The starting design is a 93-residue minibinder that lays two helices against a bacterial FMN reductase.

Target sequence: MSIVGISGSLSNPSRTTALVDLIVGRVADGAYAKREVVTVGDIAPSLGLALNPKQLPAEIGAAYGKLVSADVIVVGTPVYKGSYTGLLKHFFDLLDPKALHGKIAVLAATGGSDHHSLVLEHHIRPLLSFFGAHTVPTTVYVKDTDFAKEEGGGYRLNNPDINARIDIIVEQALWLLRRDAVQSKAA

Starting design: SEAEEIEEMKAFLNAMREDLRDLREIARGGPDALLDAILALAREKRSFLRRYIAEQRSEAGDDDSPEFRRLMRRLERALREAEELIEELEARR

Co-folded model of the target and the binder:
């Protein structure tokens, strides 16, 4: 069993990647599962050269293999101009349309403005639903100001209300994961 | 294009209906500690549906397609489903 995050961030360190890593860690701990995070910024050179889904660079194929093997995926993106990043879009454009069928998907976003929270419902959720993923109903949008810088670099979430919302997301994801396990056993 | 708009509407509708189904299932079979959160989220889904429906009506002219009208009716049905879930949860509290 594995929990895999994908972060649409181009930055290092990244608030979005920290958020994805946090959620992945909590789901993985609750499910006793392996964890891994893929950041599109880390694979950007290979991804920018990938044009044909039948001839993918090895690094891109490996990233897709992790998503295909996952039981839960966590998709997080910074919001640029009211939408997810262009490189994250390209990552999904090259993915097999059936690759995420039946997987549980957690959706998260970061940005500078409260009114960008609609991006999760108008853009990200429909995208994952197109791939056949079963999206967790509760989503989280975290403002850039809800993070604190750590002394060694990187970011840590610094908002109790957001932490509580993440706990709700994690419980929903784990409940859905256990429900699917029961349904498979009964069949 | 109109075809692209229809596909976007279908994806939004399917996602919202799936979310509402899951919220109802979690409310009935999941932890009691989640009930207040599920009610708050059902209210969020109602608000998103209301806003989306209003935006689609505003963007439509007098001359809209049969498929657009069918999708609008399905969106309105999803809104009623959200309202019913909210009423059910409010009655349990």
């Amino acid at each position: 069993m594995s929990i895999v995050g994908i972060s649409g961030s181009l930055s290092n360190p990244s608030r979005t990647t920290a958020l994805v890593d946090l959620i992945v860690g909590r789901v993985a701990d609750g499910a006793y599962a392996k964890r891994e995070v893929v950041t599109v910024g880390d694979i950007a050179p290979s991804l920018g050269l990938a044009l044909n889904p039948k001839q993918l660079p090895a690094e891109i194929g490996a990233a897709y293999g992790k998503l295909v093997s996952a039981d839960v995926i966590v998709v997080g993106t910074p919001v640029y101009k009211g939408s997810y990043t262009g490189l994250l879009k390209h990552f999904f454009d090259l993915l097999d349309p059936k690759a995420l069928h039946g997987k549980i998907a957690v959706l998260a976003a970061t940005g500078g403005s409260d009114h960008h929270s609609l991006v999760l419902e108008h853009h990200i959720r429909p995208l994952l639903s197109f791939f056949g993923a079963h999206t967790v109903p509760t989503t989280v949008y975290v403002k850039d100001t809800d993070f604190a810088k750590e002394e060694g670099g990187g970011y840590r979430l610094n908002n109790p209300d957001i932490n509580a919302r993440i706990d709700i997301i994690v419980e929903q994801a784990l409940w859905l994961l256990r429900r699917d396990a029961v349904q498979s056993k009964a069949a | 294009s109109e075809a692209e708009e229809i596909e976007e509407m279908k994806a939004f509708l399917n996602a919202m209906r799936e979310d509402l189904r899951d919220l109802r299932e979690i409310a009935r079979g999941g932890p009691d500690a989640l009930l207040d959160a599920i009610l708050a989220l059902a209210r969020e889904k109602r608000s998103f549906l209301r806003r989306y429906i209003a935006e689609q009506r505003s963007e439509a002219g007098d001359d809209d397609s049969p498929e657009f009208r069918r999708l609008m009716r399905r969106l309105e049905r999803a809104l009623r489903e959200a309202e019913e879930l909210i009423e059910e949860l409010e009655a349990r509290r």

Binder helix 1 runs from target P126 past H134 and P137 to W175, while helix 2 pairs charges with target E121 and R165. Throughout, residues numbered above 100 are the target's, and the rest are the binder's. Every structure and change in binding described here comes from computation, with nothing measured. Each mutant is built on and compared with the working design, the best so far.

What does F48A+R51A do? On helix 2, F48 rests against target L118 and E121, and R51 grazes L118.

Prediction: The pair is computed to be unfavorable, with no reliable placement on the target. Shortening both side chains probably removes useful packing.

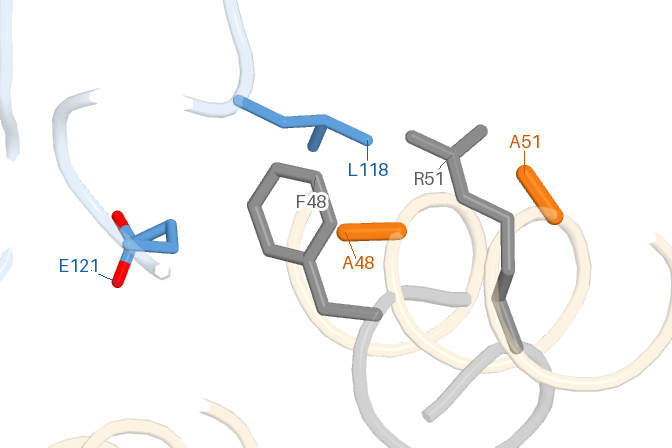
F48A+R51A near L118 and E121, with old side chains gray, new ones orange and target residues blue. Each close-up shows one of several predicted models, with close polar atoms joined by dashes; the text goes by what most predictions agree on, which may be fewer bonds.

How does A11F+K45L+Y52E fare? A11 touches target P126, and Y52 brushes H122. K45, close to R125, forms a salt bridge with E121 and hydrogen-bonds to the P137 backbone.

Prediction: This mutant is computed to be unfavorable, and its position is uncertain. Leucine cannot make the lysine's polar bonds, which may contribute.

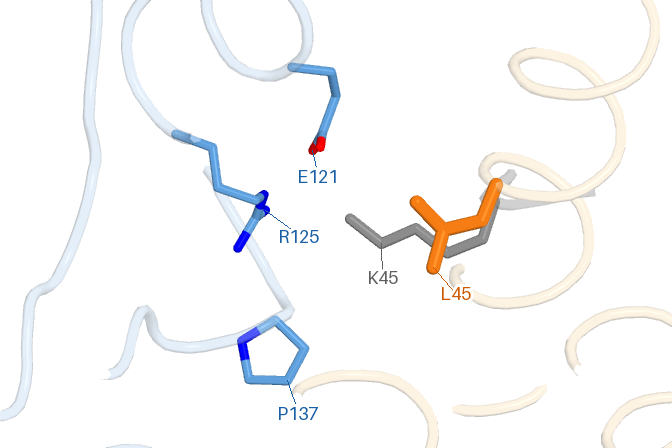
K45L overlaid on the earlier pose, beside target E121, R125 and P137.

What follows from D22E+L34N? D22 hydrogen-bonds to target H134 and pairs with R179, while L34 lies against E171.

Prediction: The computed effect is unfavorable, and no clear complex emerges. The longer acid may fit poorly, or asparagine may sacrifice leucine's packing.

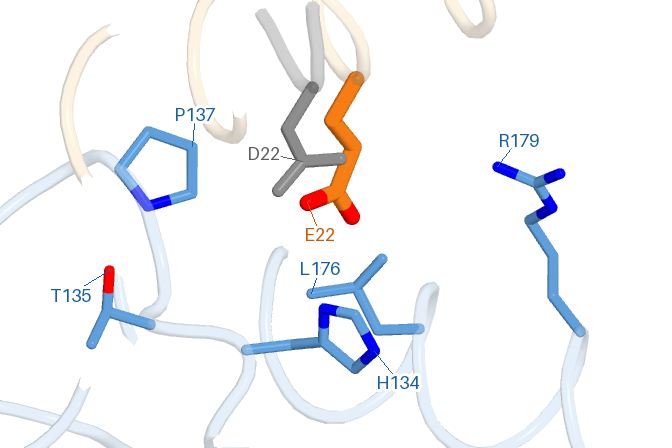
D22E among target H134, P137 and R179.

What about G29L+Y52Q? The backbone of loop residue G29 hydrogen-bonds to target W175, and Y52 skims H122.

Prediction: Together they are computed to be unfavorable. Without a dependable structure, the contacts offer no explanation.

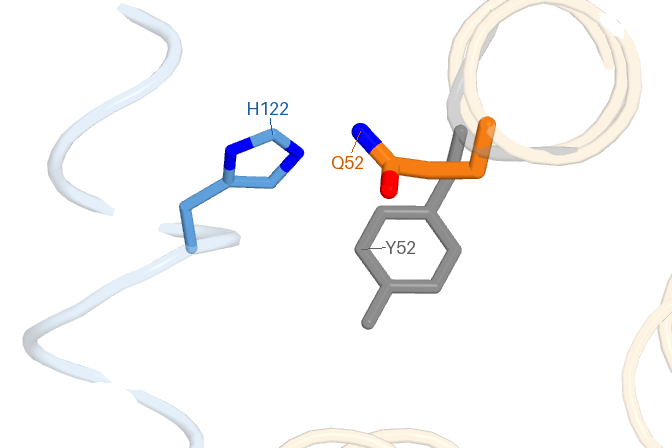
Y52Q on the earlier pose, beside target H122.

How does helix 1 respond to A15I+L23R? A15 sits against target R125, and L23 against P137.

Prediction: The change is computed to be unfavorable, leaving the docking unresolved. Added bulk, or a positive charge near the target's arginines, could be responsible.

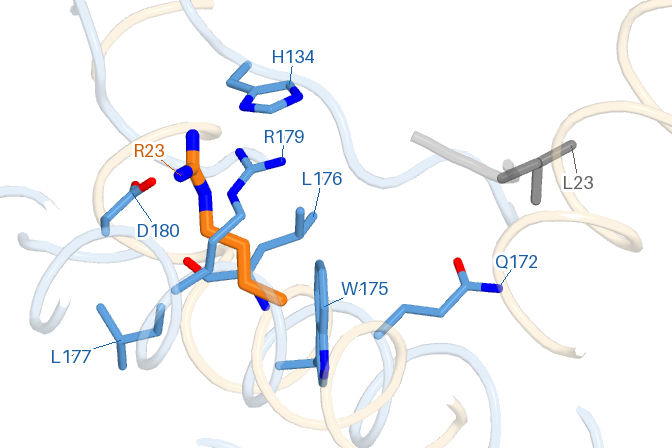
L23R on the earlier pose, near target H134, W175 and R179.

What comes of E44Y+R51G? E44 forms a salt bridge with target R165, and R51 only just reaches L118.

Prediction: An unfavorable change is computed, with no settled arrangement. Tyrosine gives up the charge pair, and glycine may loosen helix 2.

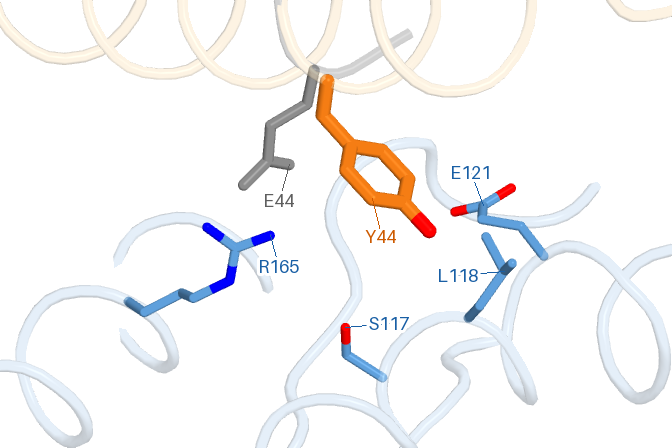
E44Y on the earlier pose, with target L118, E121 and R165.

Where does L23F+I26E+F48A lead? L23 contacts target P137, I26 meets Q172 and W175, and F48 covers L118 and E121.

Prediction: The combination is computed to be unfavorable and cannot be placed reliably. Three hydrophobic contacts change at once, so the blame cannot be assigned.

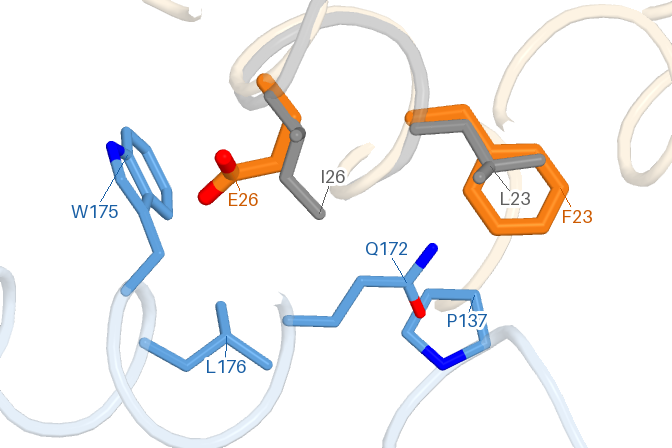
L23F+I26E on the earlier pose, near target P137, Q172 and W175.

What is the effect of F12H+K45L? F12 lightly touches target E121 and P126, while K45 bonds to E121 and the P137 backbone.

Prediction: It is computed to be unfavorable, with uncertain geometry. Both mutants containing K45L fall behind, suggesting that the lysine matters, though neither isolates it.

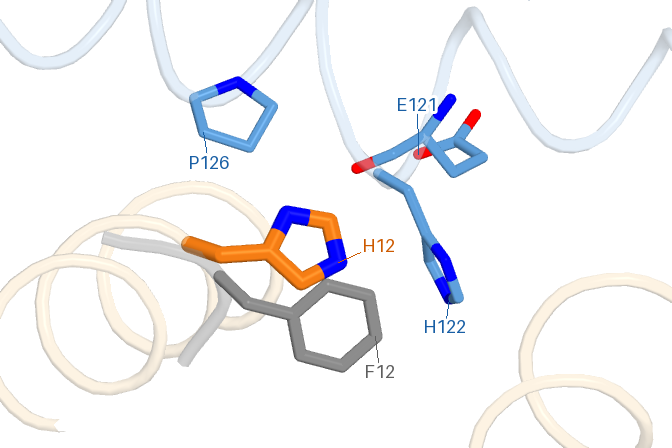
F12H on the earlier pose, beside target E121, H122 and P126.

How does F12E+L23F+F48L compare? F12 grazes target E121 and P126, L23 leans on P137, and F48 meets L118 and E121.

Prediction: These replacements are computed to be unfavorable, yielding no trustworthy complex. An acid near E121 may be repelled, and altered packing could add to the cost.

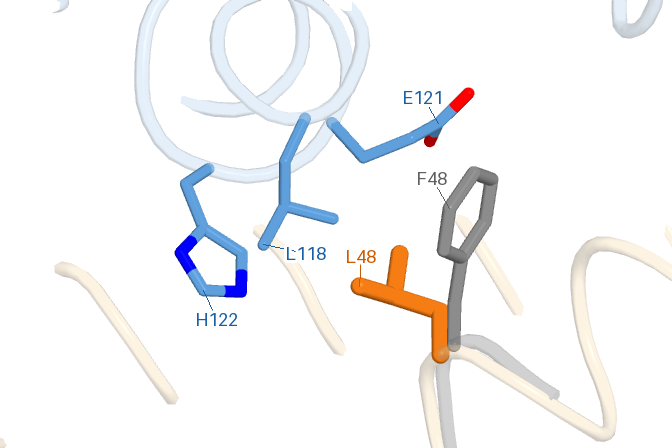
F48L on the earlier pose, with target L118, E121 and H122.

What happens with I26L+G30R? I26 nestles against target Q172 and W175, and loop residue G30 has marginal contact with W175.

Prediction: The outcome is computed to be unfavorable. The binder's placement is unclear, and so is the cause.

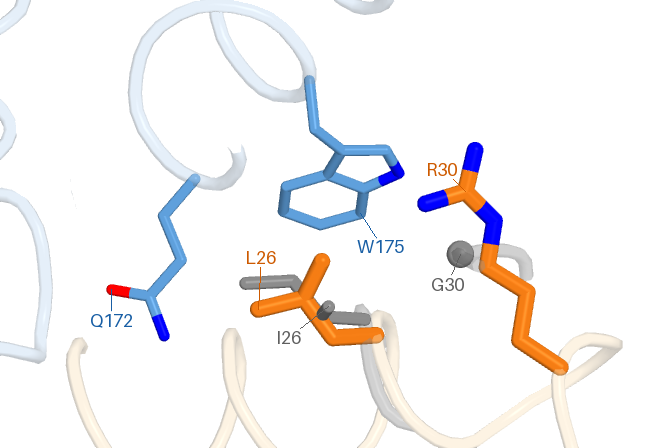
I26L+G30R beside target Q172 and W175.

What does A11I+I26Y+L41D bring? A11 touches target P126, I26 touches Q172 and W175, and L41 covers P137 and T138.

Prediction: This set is computed to be roughly neutral and is not kept. I11 retains P126, Y26 adds E171, and D41 hydrogen-bonds to T138 and pairs with R165. F48 gains H122, but G29 loses its bond to W175, so gains and losses may cancel.

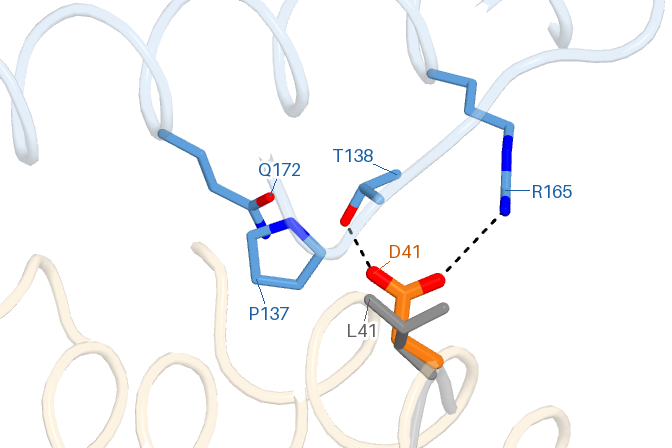
L41D among target P137, T138 and R165.

How does E25A+A37L turn out? E25 lies against target W175 and forms a salt bridge with R179, while A37 contacts I168.

Prediction: The pair is computed to be unfavorable, without a convincing pose. The lost charge pair or crowding by leucine might explain it.

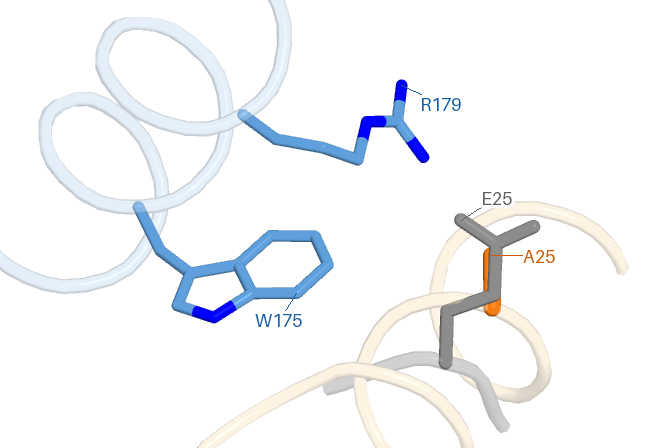
E25A beside target W175 and R179.

What results from I26S+A37V+F48Y? I26 meets target Q172 and W175, A37 meets I168, and F48 meets L118 and E121.

Prediction: The computed result is unfavorable, and the interface is poorly defined. Serine offers little surface for packing against tryptophan, one possible cause among the three.

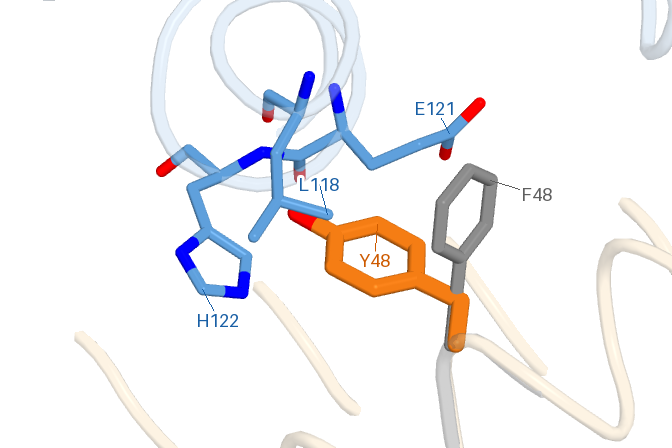
F48Y on the earlier pose, near target L118, E121 and H122.

And I26F+G29E+Y52F? I26 rests on target Q172 and W175, the G29 backbone bonds to W175, and Y52 brushes H122.

Prediction: Binding is computed to be about unchanged, so the starting design remains the working design. F26 adds E171, E29 hydrogen-bonds to W175, and F52 still brushes H122. In this pose, position 26 seems to have room for a ring.

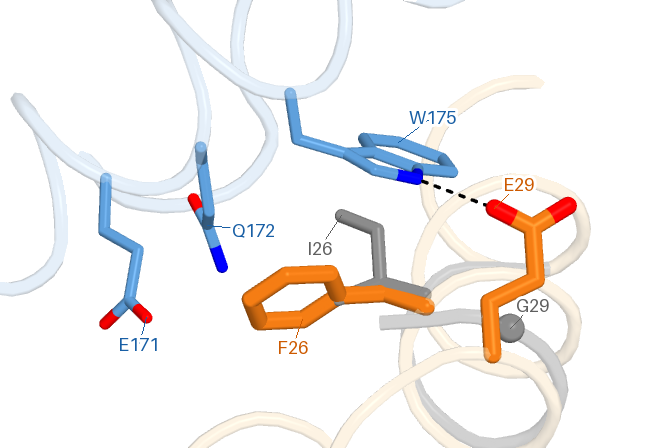
I26F+G29E with target E171, Q172 and W175.

What does M16H+E18R+D19T do on helix 1? M16 has no steady target contact, and E18 touches H134. D19 contacts P137 and pairs with R125, but sits near the like-charged E121.

Prediction: The mutant is computed to be favorable and becomes the working design. H16 hydrogen-bonds to the E121 backbone, R18 to the S129 backbone, and T19 to R125 and T135. I26 also gains P137, and F48 gains H122. The new bonds and reduced repulsion plausibly outweigh the lost salt bridge, though no single replacement can be credited.

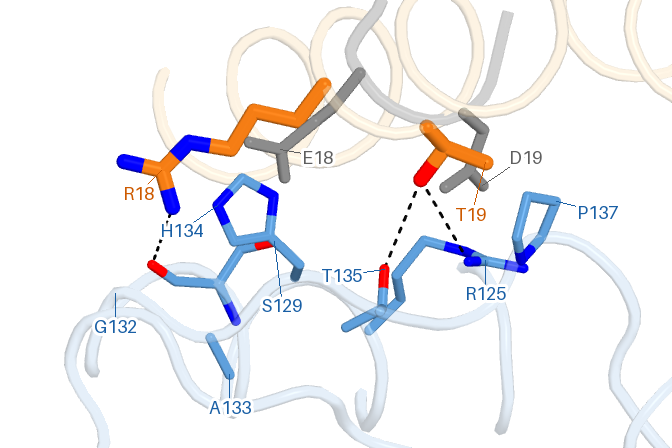
E18R+D19T among target R125, S129, H134 and T135.

How does A11I+L23H fare? In the working design, A11 scarcely reaches target P126, and L23 rests on P137.

Prediction: The pair is computed to be strongly favorable and is carried forward. I11 packs against P126, while H23 keeps P137 and hydrogen-bonds to the backbone and side chain of T135. The binder shifts: E8 gains H123, F12 gains H122 and T19 bonds to S129, while A15 leaves R125 and H16 leaves E121. Histidine may suit this spot by combining a flat packing face with polar atoms. A11I also appeared in a neutral mutant, but with different partners, so its share is unknown.

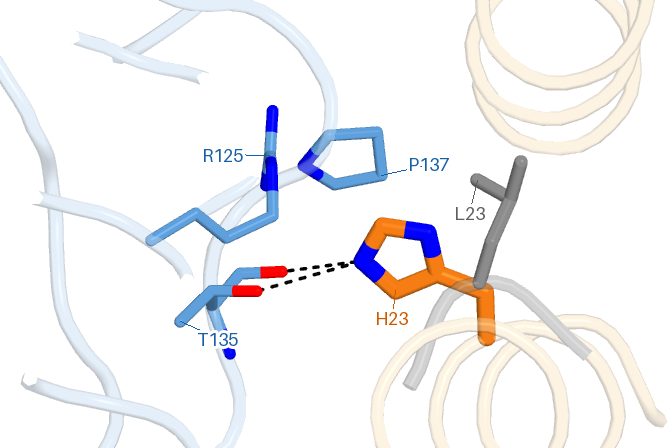
L23H beside target R125, T135 and P137, with the old binder laid onto the new pose.

What comes of K10R+I26F+D64E? I26 now sits against target P137, L176 and R179. Neither K10 on helix 1 nor D64 in a loop has steady target contact.

Prediction: This mutant is computed to be strongly unfavorable, has no reliable placement and is set aside. F26 was tolerated earlier, but the shifted pose may leave less room for a ring. The other replacements could also contribute.

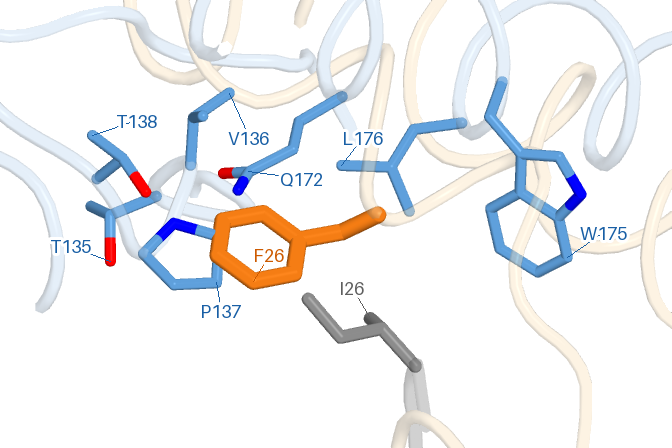
I26F on the earlier pose, near target P137, W175 and L176.

The best design overall carries A11I+M16H+E18R+D19T+L23H. Its binding is computed to be far more favorable than that of the starting design, and its interface is modelled with confidence.

Final design: SEAEEIEEMKIFLNAHRRTLRDHREIARGGPDALLDAILALAREKRSFLRRYIAEQRSEAGDDDSPEFRRLMRRLERALREAEELIEELEARR

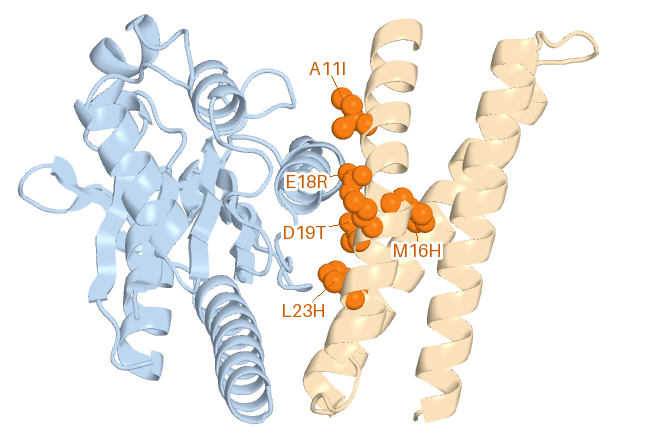
The final complex, with the target pale blue, the binder pale orange and side chains that differ from the start as orange spheres.

Against this target, the predictions favor hydrophobic packing around two prolines, with hydrogen bonds between them. Binder I11 and the small A15 cover target P126, while aliphatic I26, L34 and I38 gather around P137, and P31 and L34 meet W175. The middle of helix 1 favors compact polar side chains: T19 for target S129, D22 for H134 and H23 for T135. Aromatic F12 and F48 rest on target H122, and positively charged K45 pairs with E121. H16 and R18 arrived in a favorable mutant but do not carry the final interface.

The predictions argue against leucine at binder position 45, a smaller side chain at 48, arginine or phenylalanine at 23 and, in the final pose, phenylalanine at 26. Each caution comes from combined replacements, so treat it as a lead to test one position at a time.